Scientist: The target is a 2'-5' RNA ligase superfamily protein from Microlunatus.

Target sequence: MVHSIELLLDDEAEAAIRRQWRLLADAGLPSEHRPPQGGGPRRPHVTLVAAEQIPAQIATGLGPVVSEALPIPLVIGVPMVFGTAKVGRPGLILVRQVHPTVPLLELQQQVRRNSPPAVDDHFNAGRWAPHVTLAHRLRPDQISVALQLLARTGASNGAPREIEAQAVGCRWWQGDVKQARNLV

Starting binder sequence: MDKELVRRAVEEVSRKYGARKHSILFSGEDFALILFEPADGDPEDDYLVNLILYSDGRLVINKFPYN

The two are predicted to dock like this:
């Protein structure tokens, strides 16, 4: 249960990621795809920082900081995988990397400096790997299937190798109460 | 991904974290995923290495343990 500051994508890029969510789900794989329900607003995003808690005054104060930097061109690139392959534990996490361009890295550092301590050392300078999540809790065999599926599908069928996008919004995600609030 | 780049990355990771068995779970043009198996005695001591080759020639080696 964390709070996060998250960049939101332009509509076309969001739709492209949602198509990949559906592609994985249709293949019987774990996916971020969810039927419409009251289970919280699930949207493609790039997490700039995650902290155990972000006080509302701090989160709200980040709005002008992020607004001055937006829009930011993004390139959503090749897959990456986080997590562990251990039996009986939450499994692997499949994401698409986002190119760590100078404007994006500078924005992330600015947001981090004005946020509570991050939950993970991976948000520190030089370690941050910007990404958009496709699925959680995959087994190693499912990761191999997912990666092969994305590679075979290609651009003509909704899984392009790169997506040129823009970050156009920003939200504060409150994982403890499952609420999102737009900051930009 | 170029096999020489993968080999050099494995050597770098091994130098930093110790030699281990590894498996290449996936290798595409711009991305490779390598599982480094646990060292003796601790079955939870595995990790993943992601190799990302950017169009400008930079190779990024990201190690990601997940709990």
């Amino acid at each position: 249960m964390v709070h996060s500051i998250e960049l939101l994508l332009d509509d076309e890029a969001e739709a492209a990621i949602r198509r990949q969510w559906r592609l994985l789900a249709d293949a019987g794989l774990p996916s971020e795809h969810r039927p419409p329900q009251g289970g919280g607003p699930r949207r493609p995003h790039v997490t700039l920082v995650a902290a155990e808690q972000i006080p509302a005054q701090i989160a709200t104060g980040l709005g002008p900081v992020v607004s001055e930097a937006l829009p930011i061109p993004l390139v959503i690139g090749v897959p990456m995988v986080f997590g562990t392959a251990k039996v009986g534990r939450p499994g692997l996490i499949l994401v698409r990397q986002v190119h760590p361009t100078v404007p994006l890295l500078e924005l992330q550092q600015q947001v981090r400096r004005n946020s509570p301590p991050a939950v993970d050392d991976h948000f520190n300078a030089g370690r941050w790997a910007p990404h958009v999540t496709l699925a959680h809790r995959l087994r190693p065999d499912q990761i191999s299937v997912a990666l092969q599926l994305l590679a075979r599908t290609g651009a003509s069928n909704g899984a392009p190798r790169e997506i040129e996008a823009q970050a156009v919004g920003c939200r504060w995600w409150q994982g403890d109460v499952k609420q999102a609030r737009n900051l930009v | 991904m170029d096999k020489e780049l993968v080999r050099r990355a494995v050597e770098e990771v091994s130098r930093k974290y110790g030699a281990r068995k590894h498996s290449i779970l996936f290798s595409g043009e711009d991305f490779a995923l390598i599982l480094f198996e646990p060292a003796d005695g601790d079955p939870e001591d595995d990790y993943l290495v992601n190799l990302i080759l950017y169009s400008d020639g930079r190779l990024v080696i990201n190690k990601f343990p997940y709990n």

All structures and binding effects here are computed, and only experiments could confirm them.

The first step changes the binder's tyrosine 66 to arginine, in a loop. Would the binder be predicted to bind better or worse?

Colleague: Worse, apparently. Neither the starting design nor this variant has a reliable placement on the target, so there are no contacts to explain the difference. The starting design remains our template, the best so far.

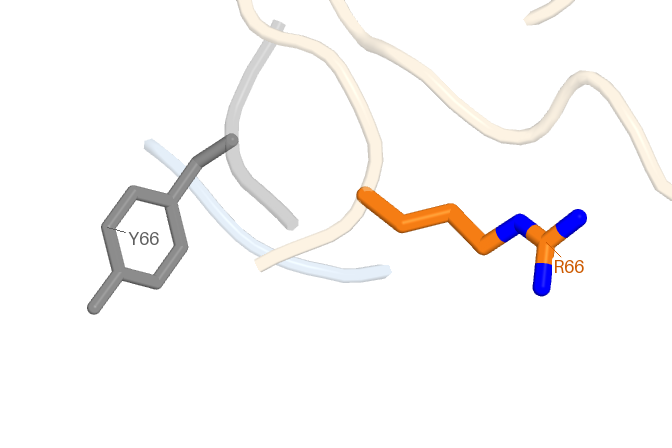
Tyrosine 66 to arginine, with the old binder laid onto the new pose and no target residue near enough to draw; close-ups show the old side chain gray, the new one orange and target residues blue. Each close-up shows one of several predicted models, with close polar atoms joined by dashes; the text follows the consensus of the predictions, so the two can differ.

Scientist: Predicted gain, loss or no change from leucine 25 to serine, in the binder's first strand?

Colleague: Loss. Serine replaces a sizeable hydrophobic side chain with a small polar one, but the binder still has no settled position, so I can't point to a lost contact.

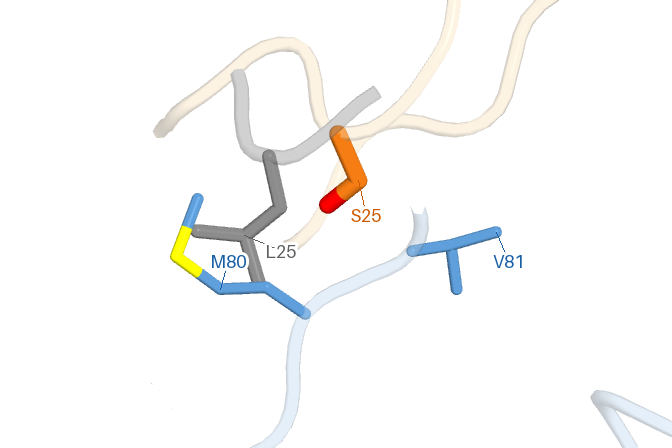
Leucine 25 to serine, with the old binder laid onto the new pose, beside target Met80 and Val81.

Scientist: For phenylalanine 31 to methionine, in the second strand, which way does predicted binding move?

Colleague: Downward. A flexible chain replaces a flat aromatic ring, and how the binder docks remains too uncertain to give a reason. The template stays.

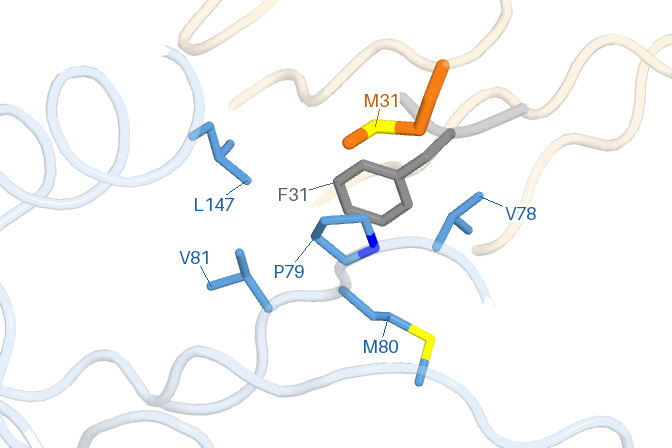
Phenylalanine 31 to methionine, with target Val78, Pro79, Met80, Val81 and Leu147.

Scientist: Take two loop changes together, aspartate 40 to serine and tyrosine 66 to arginine. Do they tend to improve or spoil modelled binding?

Colleague: They tend to improve it, and both enter the template. The binder now has a discernible pose, with Arg66 grazing the target's Gly83, Thr84 and Lys86, while Ser40 makes no lasting contact. Arginine alone was unfavorable, so the serine seems to matter, by itself or in combination. The pair makes the binder less negative, but these sparse contacts don't explain the gain.

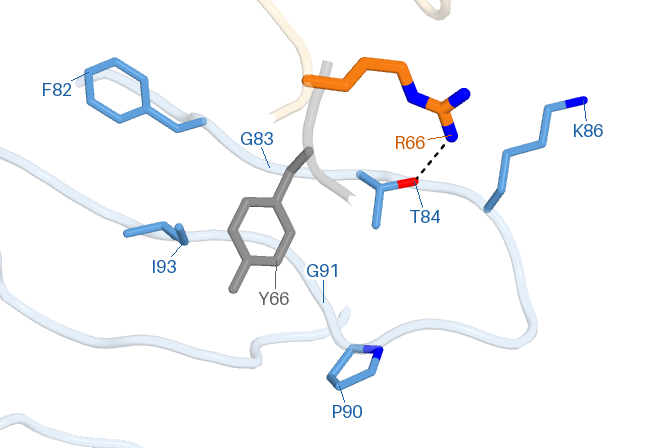
Tyrosine 66 to arginine within the paired change, with target Phe82, Gly83, Thr84, Lys86, Pro90, Gly91 and Ile93.

Scientist: The binder's Asn62, in the fourth strand, rests against the target's Met80. Is asparagine 62 to leucine predicted to improve on the template?

Colleague: Yes, an improvement, and it carries forward. Leu62 lies against the same methionine. The two side chains are similar in size, but leucine probably suits that nonpolar neighbor better, since it has no amide needing hydrogen-bond partners.

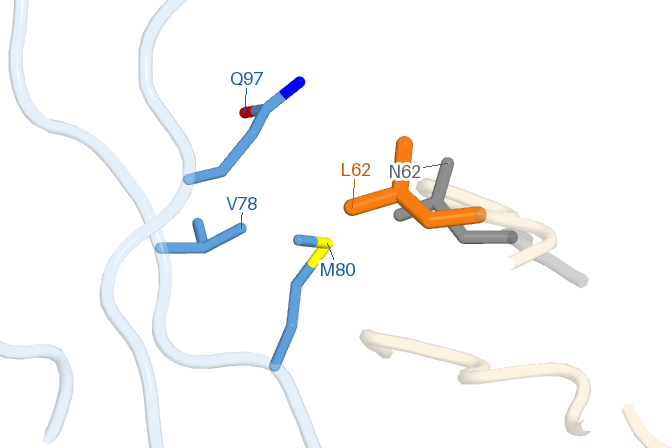
Asparagine 62 to leucine, with target Val78, Met80 and Gln97.

Scientist: Leu33, in the binder's second strand, touches the target's helical Leu147. Would we expect better or worse binding after leucine 33 to isoleucine?

Colleague: Much worse. The binder no longer finds a dependable pose. Isoleucine is just as hydrophobic but branches closer to the backbone, which suggests that this spot needs a particular shape as well as a nonpolar surface. Leu33 stays.

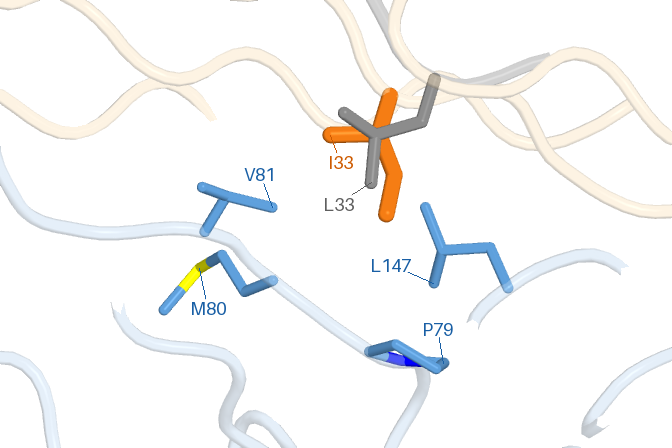
Leucine 33 to isoleucine, with target Pro79, Met80, Val81 and Leu147.

Scientist: Back to the binder's Leu62, against target Met80. Computed gain, loss or no change from leucine 62 to aspartate?

Colleague: A large loss. The binder docks differently, and Asp62 only brushes the target's Met80 and Phe82. A charge is probably costly to bury on this hydrophobic surface. That fits the order at this position: nonpolar leucine first, then neutral asparagine, then charged aspartate.

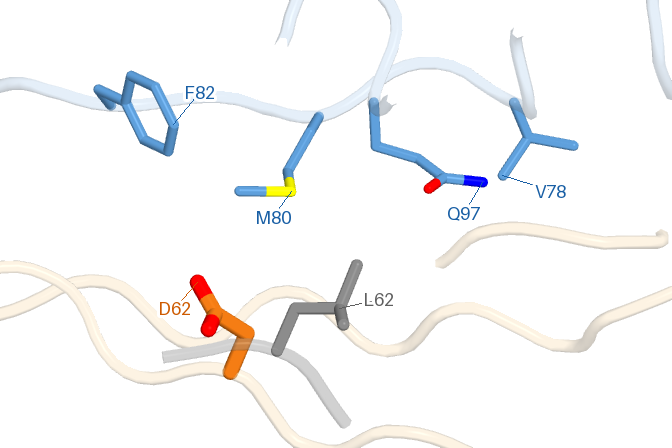
Leucine 62 to aspartate, with target Val78, Met80, Phe82 and Gln97.

Scientist: In the binder's third strand, Leu48 sits against the target's Phe82 and Gly83, and Tyr54 lightly touches its Val78 and Ala159. Which way does predicted binding go with leucine 48 to methionine plus tyrosine 54 to aspartate?

Colleague: Sharply downward, so neither is kept. Met48 only skims target Val81 and Leu92, and Asp54 has no stable contact. The binder shifts, bringing its Phe31 and Ile52 onto Met80 and its Leu33 onto Val81. Meanwhile its Leu25 leaves Ile143, Phe31 leaves Ala159, and Leu35 leaves Val81. The new packing apparently fails to replace the old, though I can't tell which change is responsible.

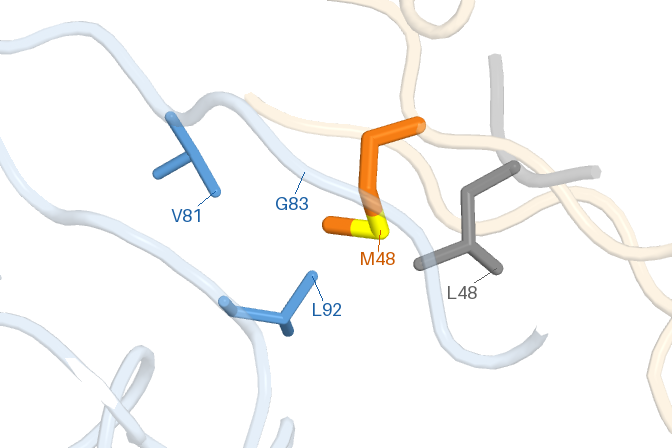
Leucine 48 to methionine, with the old binder laid onto the new pose, beside target Val81, Gly83 and Leu92.

Scientist: Consider the binder's Leu33 again, against target Leu147. Does leucine 33 to asparagine tend to help or spoil the predicted binding?

Colleague: It spoils it badly, leaving no trustworthy pose. Asparagine branches at the same point as leucine but is polar, whereas isoleucine is nonpolar with a different shape. Since both fare poorly, the site seems to need leucine's shape and hydrophobicity together.

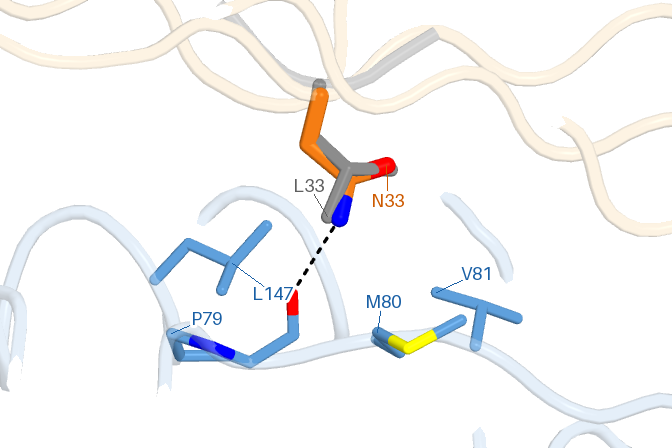
Leucine 33 to asparagine, with target Pro79, Met80, Val81 and Leu147.

Scientist: In the template, Leu25 nestles against the target's Pro140 and Ile143, and its backbone hydrogen-bonds to target Ser144. Is leucine 25 to glutamine a predicted improvement?

Colleague: No, a long way backward, and the binder's placement becomes uncertain. Glutamine has the same backbone groups, so the likely trouble is its polar side chain meeting a hydrophobic patch of helix. The earlier loss with serine fits that reading too.

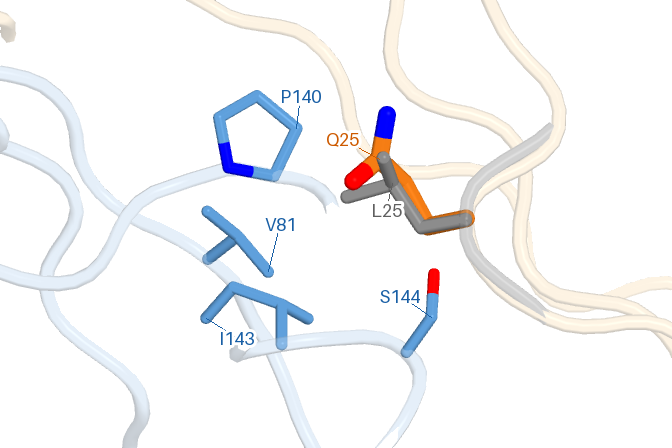
Leucine 25 to glutamine, with the variant laid onto the earlier design's pose, beside target Val81, Pro140, Ile143 and Ser144.

Scientist: The binder's loop residue Asp30 touches target Asn157, and Leu35, in the second strand, lies on target Val81 and Leu92. Is modelled binding better or worse after aspartate 30 to arginine together with leucine 35 to histidine?

Colleague: Far worse. Arg30 makes only glancing contact with target Val78, as does His35 with Ala85. The binder slides, so its Leu33 gains Val81, but its Leu25 loses Pro140 and Ile143, and its Phe31 loses Ala159. Either the charge reversal or the more polar histidine could be unsettling the fit. The template keeps both old residues.

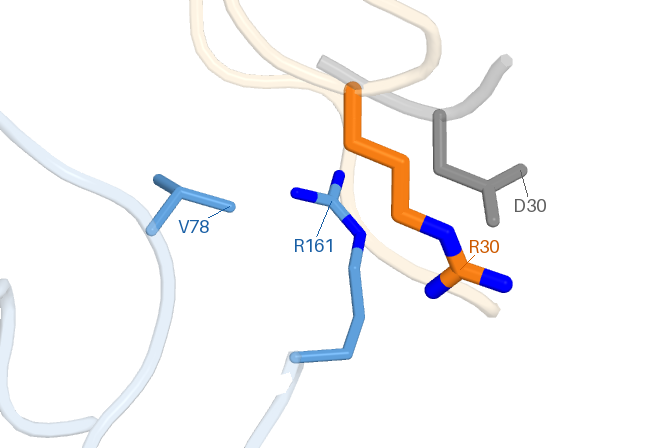
Aspartate 30 to arginine, with the old binder laid onto the new pose, beside target Val78 and Arg161.

Scientist: Phe26, in the binder's first strand, leans on the target's Leu147 and Gln148. Predicted gain, loss or no change from phenylalanine 26 to lysine?

Colleague: A heavy loss, with no clear docking position left. The ring presumably gives that helix a broad nonpolar face to rest against, which a thin, flexible chain ending in a charge can't supply.

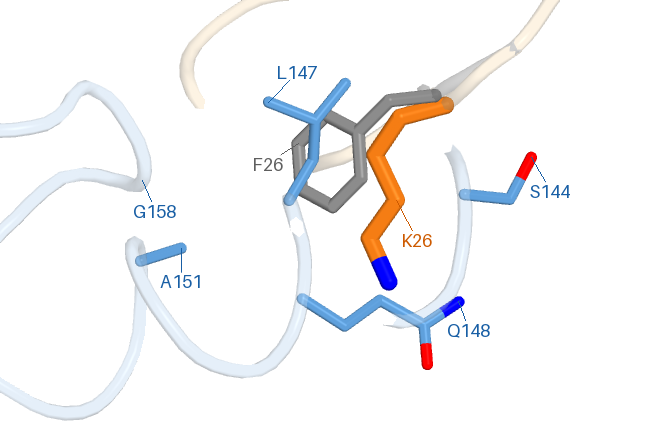
Phenylalanine 26 to lysine, with the variant laid onto the earlier design's pose, beside target Ser144, Leu147, Gln148, Ala151 and Gly158.

Scientist: What about leucine 35 to alanine by itself, where the binder's leucine meets target Val81 and Leu92? In which direction is binding expected to move?

Colleague: Steeply downward, and again the pose is unresolved. Alanine is nonpolar but probably too short to reach those residues. This isolates position 35 and suggests that a bulky hydrophobic side chain matters here, whether for the interface or for the binder's own sheet.

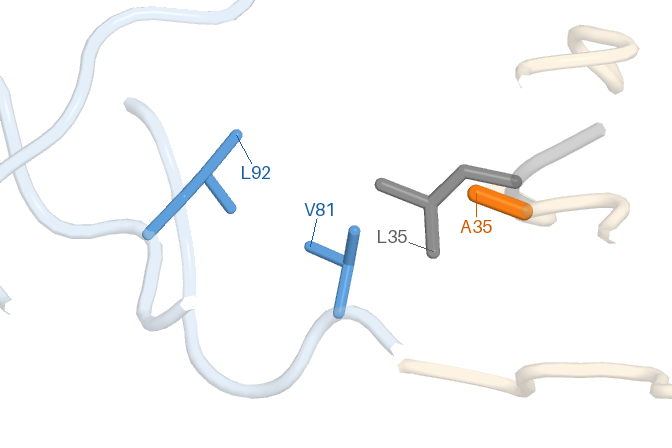
Leucine 35 to alanine, with target Val81 and Leu92.

Scientist: The template's Leu48 contacts target Phe82 and Gly83, and its Arg66 now lies against target Gly83 and Thr84. Do leucine 48 to valine and arginine 66 to glutamate tend to improve or spoil computed binding?

Colleague: They spoil it considerably, and both are dropped. Val48 scarcely reaches target Val81, while Glu66 moves against target Arg127. Opposite charges look attractive, but that contact doesn't rescue the pair. Losing the packing on Phe82 may be the cost, as with Met48, though both changes at 48 come with a second change.

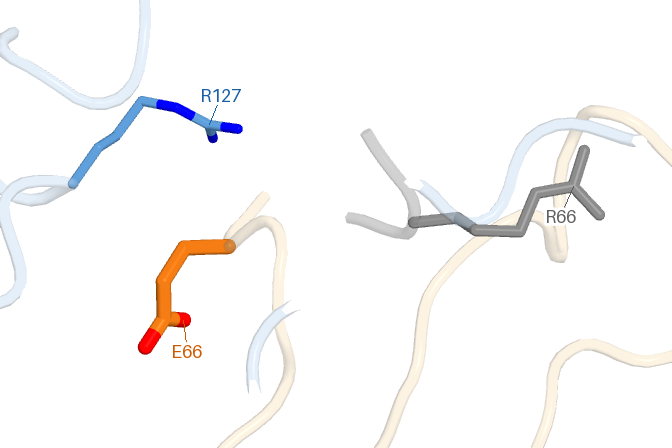
Arginine 66 to glutamate, with the old binder laid onto the new pose, beside target Arg127.

Scientist: The binder's Tyr47 is in a loop and has no consistent contact with the target. Is tyrosine 47 to phenylalanine predicted to beat the template?

Colleague: Yes, by a wide margin, and it is kept. Phe47 has no consistent contact either, yet the interface adjusts elsewhere. The binder's Leu25 gains Val81, Phe26 gains Ser144, and Phe31 gains Pro160, while its Leu35 loses Val81 and Leu48 loses Gly83. Removing the hydroxyl may alter how the loop sits within the binder, but the contacts don't establish a cause.

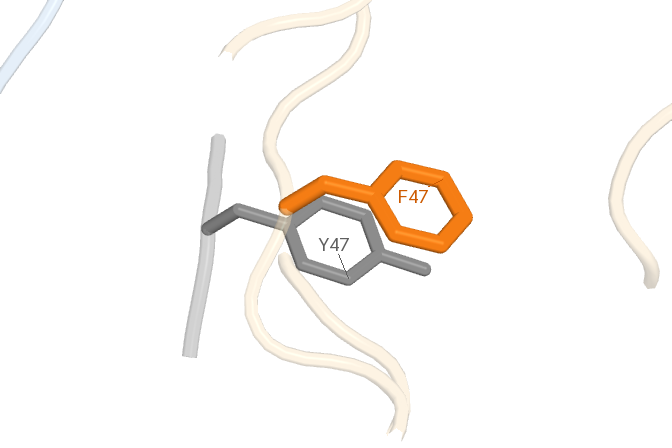
Tyrosine 47 to phenylalanine, with no target residue near enough to draw.

Scientist: Which design comes out best overall?

Colleague: That one, combining Ser40, Phe47, Leu62 and Arg66. It is predicted to bind far better than the start, with a confidently modelled interface.

Final binder sequence: MDKELVRRAVEEVSRKYGARKHSILFSGEDFALILFEPASGDPEDDFLVNLILYSDGRLVILKFPRN

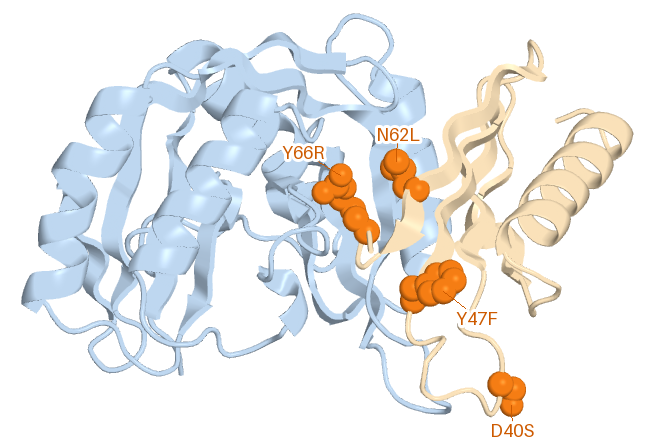
The whole final complex, with the target pale blue, the binder pale orange and side chains that differ from the start as orange spheres.

Scientist: So what does this target want from a binder?

Colleague: The predictions favor a hydrophobic sheet face covering the target's strand from Val78 to Phe82 and the helix from Pro140 to Gln148. On the helix side, the binder's Leu25 meets Val81, Pro140 and Ile143, with a backbone hydrogen bond to Ser144. Its Phe26, Phe31 and Leu33 gather around Leu147. Keep leucines at 25 and 33 and the aromatic ring at 26, and probably at 31.

Along the target's strand, the binder's Leu48 and Phe64 cover Phe82, Ile52 and Val60 cover Val78, and Leu62 meets Met80 and Gln97. Polar interactions add to this packing. Binder Asn50 hydrogen-bonds to the backbone of Val81, Asp46 forms a salt bridge with Arg127, and Arg66 and Asn67 hydrogen-bond to the backbone of the target's Gly126 to Trp128 loop. Several of these positions are never varied, so their roles rest on the modelled structure alone.

The predictions argue against polar or charged side chains at binder positions 25, 26, 33 and 62, against isoleucine at 33, and against shrinking Leu35, even though it is not among the final design's main contacts. They also favor phenylalanine at 47, and serine at 40 alongside Arg66, although neither 47 nor 40 steadily touches the target.